# Substitutions in a minibinder against LppP

The target was the putative lipoprotein LppP from *Mycobacterium tuberculosis*.

Target sequence: CAWKPPTTRPSPPNTCKDSDGPTADTVRQAIAAVPIVVPGSKWVEITRGHTRNCRLHWVQIIPTIASQSTPQQLLFFDRNIPLGSPTRNPKPYITVLPAGDDTVTVQYQWQIGSDQECCPTGIGTVRFHIGSDGKLEALGSIPHQ

Starting binder sequence: SSYVAEAGDYRFTMEPFGDYLRIRLYDRRTGRWHVLFISGDTEELYRIIEHVFRNDPEALAAFADFLQRNAERFGFSAEEIERVLRRLLQ

Structure prediction before any mutation:
């Protein structure tokens, strides 16, 4: 029903080494490259995760000034190598679902018709992995581009 | 470690989040919420509040009351908060 932003809570046990993920500097630079979409705000990391094989990492960012429908972005990394964002433009209502072995499943939602901001009825998922060319690859279509 | 308060039709929560203070505010009448990440700079505080409440003076009044009552929890002096609020409420 209603989408809510991720809350701060204890992370699940991390079976990966710290060196398996992007460094703080790599993440900071990747965030800095995302254009600001809310005037007077900047991007802040609210959560992150990785595949069970510890290779594909993601960071979820949201503006420091946000509401229910404020666009967000994901940043993907092959360990410490930036892979960029899954969508050119930030999108609202992003939820990253529990990881697979080498895939990340992302749920997108969107308002349809007269949907209220709290309660988007559009919903879809897409899986991402690192393709054979080393680039981020969607397995299927990204919903509601 | 979160703190919850209410003022009028608004519910506010406050909690640490990395280098930020994360404030969530919920308007019970409309079902709308905002999430604010504040790093402790009074100019940043002013800009965020002005932006969020630019066209909602009732919400601004409720949030101003919340800030005045809780200034020290935010890491600001009462004097700093009063100065920010005077700029916002004129």
């Amino acid at each position: 029903c209603a989408w809510k932003p991720p809350t701060t809570r204890p992370s699940p046990p991390n079976t990966c080494k710290d060196s398996d993920g992007p460094t703080a500097d790599t993440v900071r630079q990747a965030i800095a490259a995302v254009p600001i979409v809310v005037p007077g705000s900047k991007w802040v990391e609210i959560t992150r995760g990785h595949t069970r094989n510890c290779r594909l990492h993601w960071v979820q960012i949201i503006p420091t000034i946000a509401s229910q429908s404020t666009p967000q972005q994901l940043l993907f990394f092959d360990r410490n190598i930036p892979l960029g964002s899954p969508t050119r433009n930030p999108k609202p209502y992003i939820t990253v679902l529990p990881a697979g072995d080498d895939t990340v499943t992302v749920q997108y939602q969107w308002q349809i018709g007269s949907d209220q901001e709290c309660c988007p009825t559009g919903i879809g998922t897409v899986r991402f992995h690192i393709g054979s060319d080393g680039k981020l690859e969607a397995l299927g279509s990204i919903p509601h581009q | 470690s979160s703190y919850v308060a209410e003022a009028g039709d608004y519910r506010f929560t406050m909690e640490p989040f990395g280098d930020y203070l994360r404030i969530r505010l919920y308007d019970r009448r409309t079902g709308r919420w905002h999430v604010l990440f504040i790093s402790g700079d009074t100019e940043e505080l002013y800009r965020i509040i002005e932006h969020v409440f630019r066209n909602d003076p009732e919400a601004l009044a409720a949030f101003a009351d919340f800030l005045q009552r809780n200034a020290e929890r935010f890491g600001f002096s009462a004097e700093e908060i009063e100065r920010v609020l005077r700029r916002l409420l004129q």

Every structure and binding effect described here was computed, not measured.

## Y20M, W33E and V35G

Together, Y20M, W33E and V35G were predicted to be strongly deleterious relative to the starting design. Binder Y20 had rested on target V44 and T64, and binder W33 on target W3, P5, S67 and Q68. Binder V35 had formed a backbone hydrogen bond with target A66. The variant could not be placed reliably. Losing two aromatic rings and putting flexible glycine in a strand were plausible causes, but could not be separated.

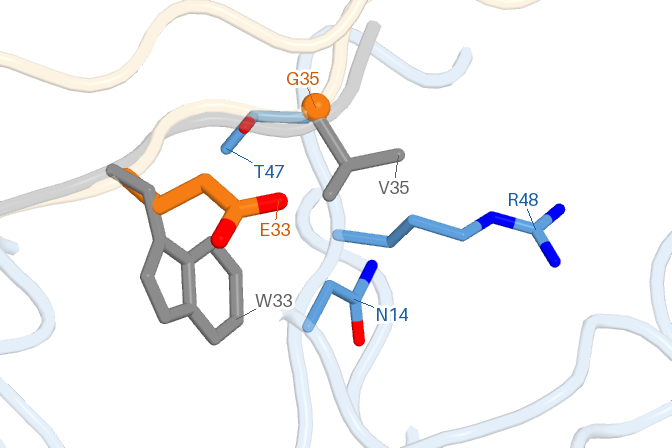
W33E and V35G near target N14, T47 and R48, with the old binder overlaid on the new pose (old side chains gray, new orange, target residues blue). Only one of the repeated predictions is pictured each time, with dashes for its possible hydrogen bonds; some don't hold up in repeat predictions, and the text doesn't count them.

## V35M, E44D and R54I

The variant carrying V35M, E44D and R54I was expected to be a stronger binder and became the incumbent. In binder strand 4, M35 kept the backbone bond to target A66 and also reached target P5. Binder D44 lacked the glutamate's salt bridge to target K42, while loop position 54 made no lasting contact before or after. Methionine's longer nonpolar chain may have supplied the gain, though it was not tested alone.

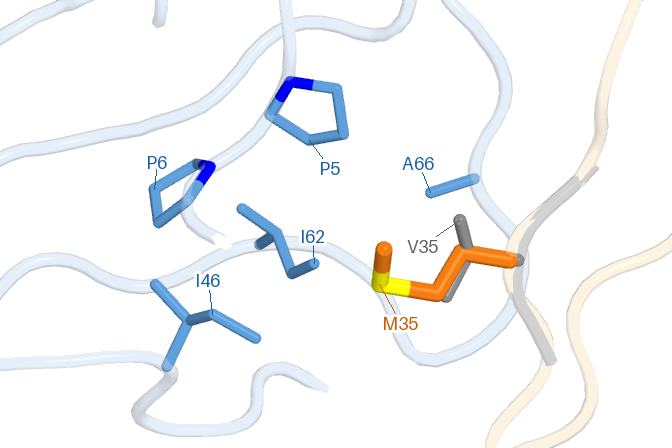
V35M with target P5, P6, I46, I62 and A66.

## E50Y

E50Y was predicted to be beneficial and was kept. Neither residue at this helix 1 position steadily touched the target, so the effect was presumably indirect. Nearby, binder H51 exchanged target V38 and I65 for G40, and binder V52 settled against target I65. Binder G31 lost its backbone hydrogen bond to target Q68.

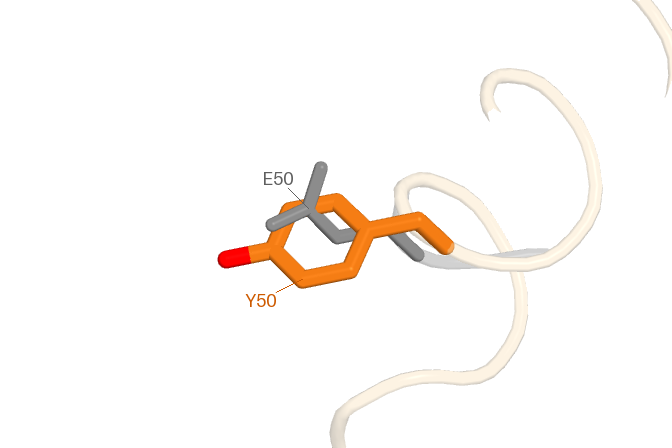
E50Y, with no target residue near enough to draw.

## R32Y and W33L

Predicted affinity was much lower with R32Y and W33L. In the incumbent's strand 4, R32 formed a salt bridge with target E117, and W33 lay across target W3, P5, S67 and Q68. The variant had no dependable pose. Loss of the charge, the broad ring or both could have been responsible.

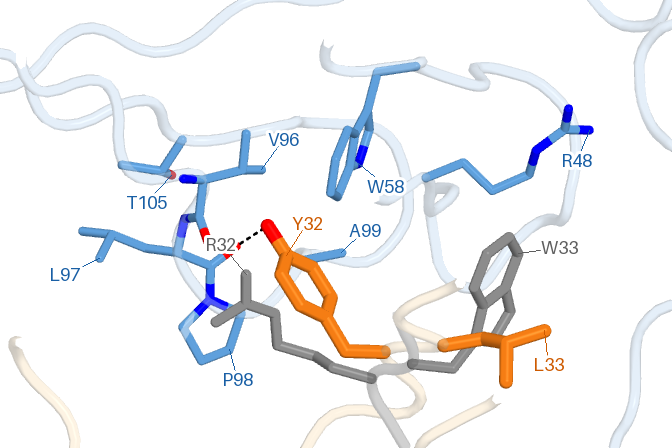
R32Y and W33L, with the old binder overlaid on the new pose, near target R48, W58 and V96 to A99.

## H51R

H51R was predicted to be neutral, and the incumbent stood. The helix 1 histidine had touched target P39 and G40, whereas arginine lay against target I65. Binder strand 4 gained hydrogen bonds to target S67 and Q68, but binder F37 and V52 left target I46 and I65, respectively. These changes may have cancelled out.

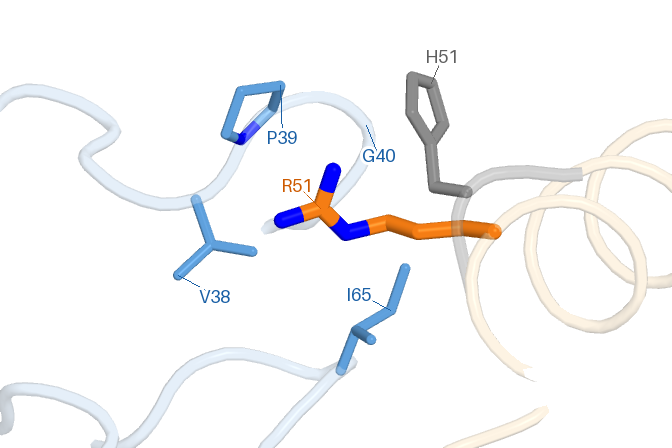
H51R with target V38, P39, G40 and I65.

## L21S and H51E

Pairing L21S with H51E left predicted affinity essentially unchanged, and neither was kept. Binder position 21, in strand 3, had no stable target contact in either form. Binder E51 touched target P39 and I65, while binder V52 left I65. Binder H34 met target S67, and binder D44 formed a salt bridge with target K42. Position 51 thus appeared to tolerate either charge.

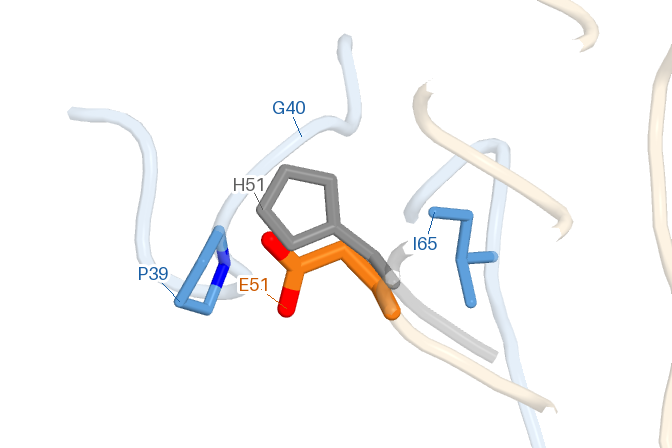
H51E with target P39, G40 and I65.

## S2A, I49V and F74L

S2A, I49V and F74L were together expected neither to help nor to hurt, and were not adopted. They lay in a loop, helix 1 and helix 2, respectively, none engaging the target before or after. Elsewhere, binder G31 and M35 gained contacts with target Q68 and I46, while binder H51 and V52 lost theirs with target G40 and I65.

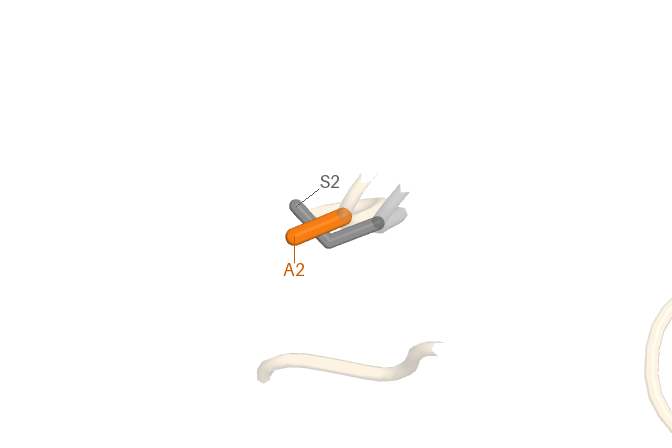
S2A, with no target residue close enough to show.

## G31L, W33L and H34T

The predicted effect of G31L, W33L and H34T, all in strand 4, was strongly negative. Binder positions 31 and 34 only grazed the target in either form. Where binder W33 had spanned target W3, P5, S67 and Q68, leucine reached only Q68. Binder Y20 also left target T64, although binder D44 gained a salt bridge to target K42. The missing indole ring was the likeliest cause, consistent with both earlier variants lacking it, but none isolated that change.

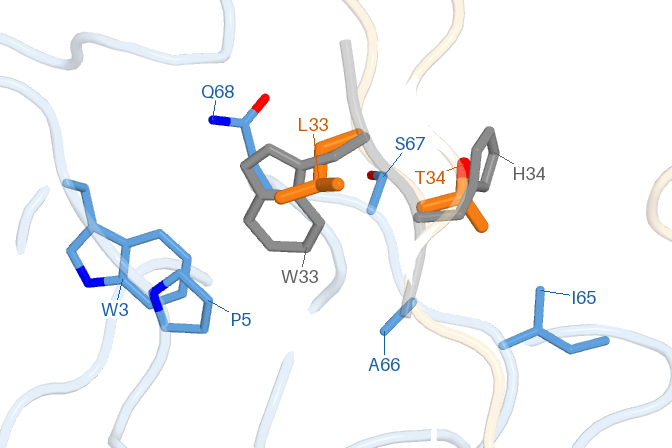
W33L and H34T with target W3, P5 and I65 to Q68.

## L36F

L36F was expected to hurt binding. Both side chains at this strand 4 position rested on target I65. With phenylalanine, however, binder Y20, H51 and V52 lost contact with target T64, G40 and I65, respectively, while binder R22 met target T7. The bulkier ring may have crowded its neighbours.

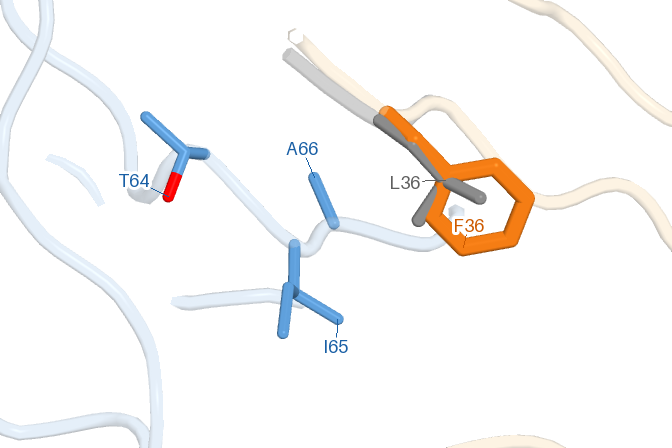
L36F with target T64, I65 and A66.

## R32K

With R32K, predicted affinity was higher, and this variant became the incumbent. Lysine preserved the salt bridge from binder strand 4 to target E117, and no other contact changed. The contacts therefore did not explain the gain.

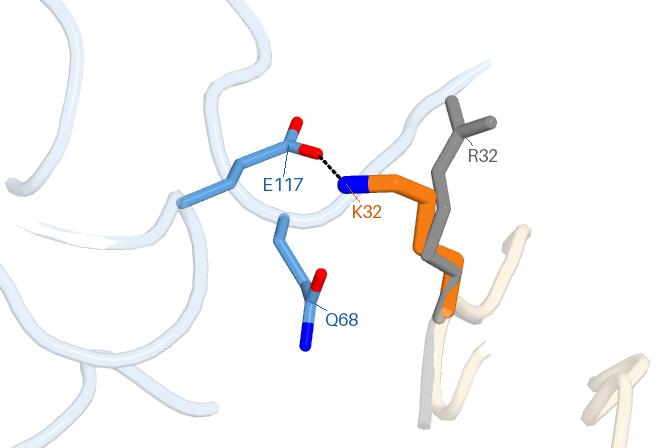
R32K with target Q68 and E117.

## L21H and H34I

L21H and H34I were jointly predicted to be beneficial, and both were carried forward. Binder position 21 still had no steady target partner. Binder H34 had brushed target A66 and S67, and isoleucine brushed only A66. Binder D44 gained packing against target K42, while binder K32 lost its salt bridge to target E117, suggesting that this bridge was dispensable. Being β-branched, isoleucine may have steadied strand 4, but its share of the gain was unknown.

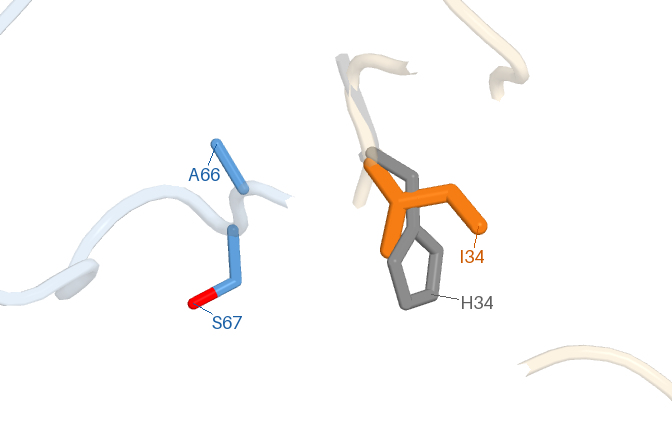
H34I with target A66 and S67.

## D44W

The D44W variant was expected to be a weaker binder. The helix 1 aspartate had both packed against target K42 and paired with its charge. Tryptophan spread over target S41, K42 and T64 but could form no salt bridge. Binder Y20 and W33 gained contacts with target T64 and W3, and binder F37 left target I46. At this polar site, broader packing apparently counted for less than a small, oppositely charged side chain.

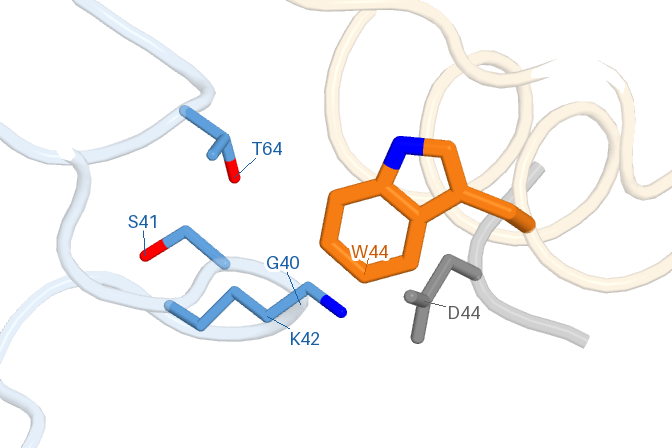
D44W with target G40, S41, K42 and T64.

## F37V

F37V alone was predicted to be strongly deleterious. From binder strand 4, the phenyl ring had covered target V44, I46, I62 and T64. Valine kept the backbone hydrogen bond to T64 but no longer reached I46 or I62. Binder W33 and M35 also lost target P5, although M35 gained packing on target A66. This largely hydrophobic patch seemed to need a large side chain as well as backbone pairing.

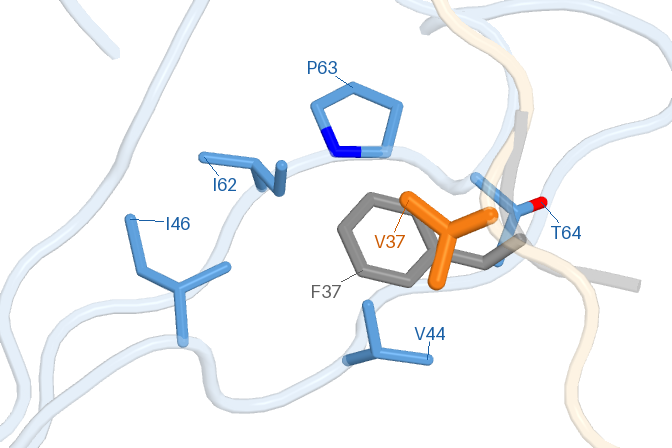
F37V with target V44, I46, I62, P63 and T64.

## M35Q and D41W

Combining M35Q with D41W had a large negative predicted effect. Binder M35 had lain against target P5 and paired with the backbone of target A66, while binder loop residue D41 had only skimmed target K42. The variant's modelled placement was too uncertain to interpret. A polar amide beside the proline, a bulky ring in the loop or both may have been unfavorable.

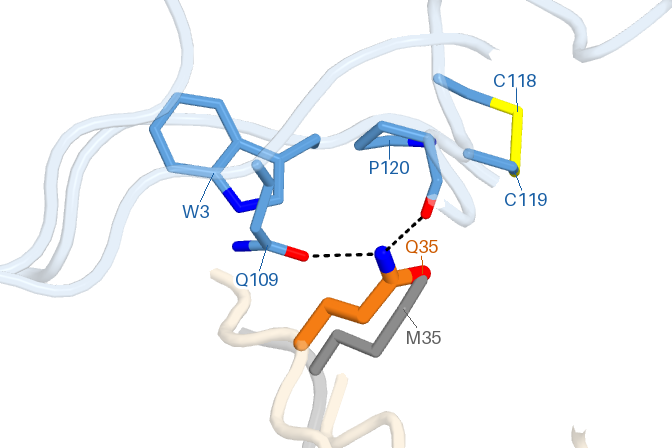
M35Q, with the old binder overlaid on the new pose, near target W3, Q109, C118, C119 and P120.

## M35I, R47F and V52Y

Predicted affinity fell sharply with M35I, R47F and V52Y. Yet each binder position kept its target partners: P5 and A66 for I35, G40 for F47, and I65 for Y52, which also reached V38. Binder Y20 and I34 gained contacts with target T64 and S67, but binder W33 lost target P5 and S67. Disturbance of the tryptophan was a possible explanation, though no single substitution could be blamed.

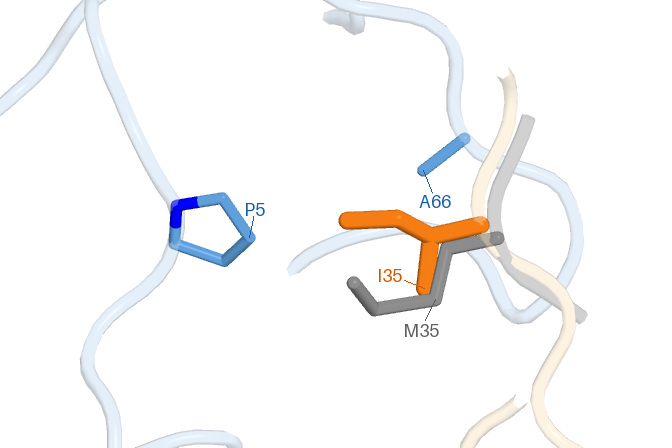
M35I with target P5 and A66.

## D9N, L25M and F74L

D9N, L25M and F74L were together expected to help, and all were retained. Located in a loop, strand 3 and helix 2, respectively, none made lasting target contact before or after. New packing appeared elsewhere, between binder Y20, I34 and M35 and target T64, I65 and A66, respectively. An adjustment within the binder's fold may have seated its strands better. F74L had also appeared in a neutral variant, and its own contribution remained unresolved.

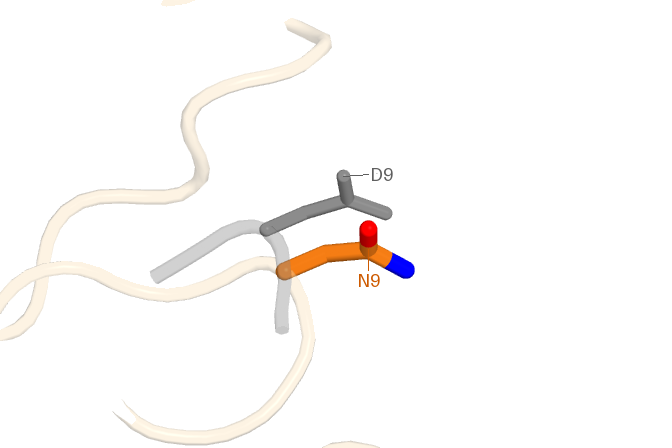
D9N, with no target residue within drawing distance.

## The final design

That variant was the best overall, with predicted affinity far higher than at the start. It carried D9N, L21H, L25M, R32K, H34I, V35M, E44D, E50Y, R54I and F74L, and its interface was modelled with confidence.

Final binder sequence: SSYVAEAGNYRFTMEPFGDYHRIRMYDRRTGKWIMLFISGDTEDLYRIIYHVFINDPEALAAFADFLQRNAERLGFSAEEIERVLRRLLQ

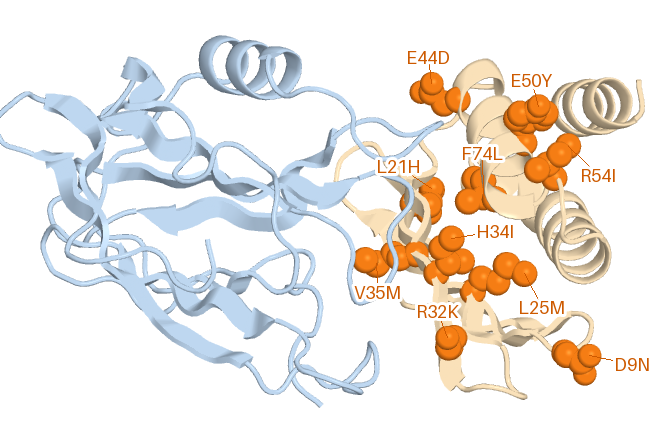
The whole final complex, with the target pale blue, the binder pale orange and side chains that differ from the start as orange spheres.

## What the target wanted from a binder

The predictions favored a binder strand paired through the backbone at positions 35 and 37 with target A66 and T64. Its side chains were large and mostly nonpolar: F37 on target V44, I62 and T64, W33 across target P5, S67 and Q68, and flexible M35 against target P5. The evidence was most direct for F37, since positions 33 and 35 changed only in combinations.

Around that strand, aromatic binder F17 and Y20 covered target I46 and V44, and aliphatic binder I34, L36, I48 and V52 surrounded target I65. A small acidic residue at binder position 44 suited target K42, while binder position 51 was permissive.

The predictions disfavored shrinking binder F37, enlarging L36 to phenylalanine or replacing D44 with tryptophan. They also went against every combination that removed binder W33 or put glycine, glutamine or isoleucine at position 35.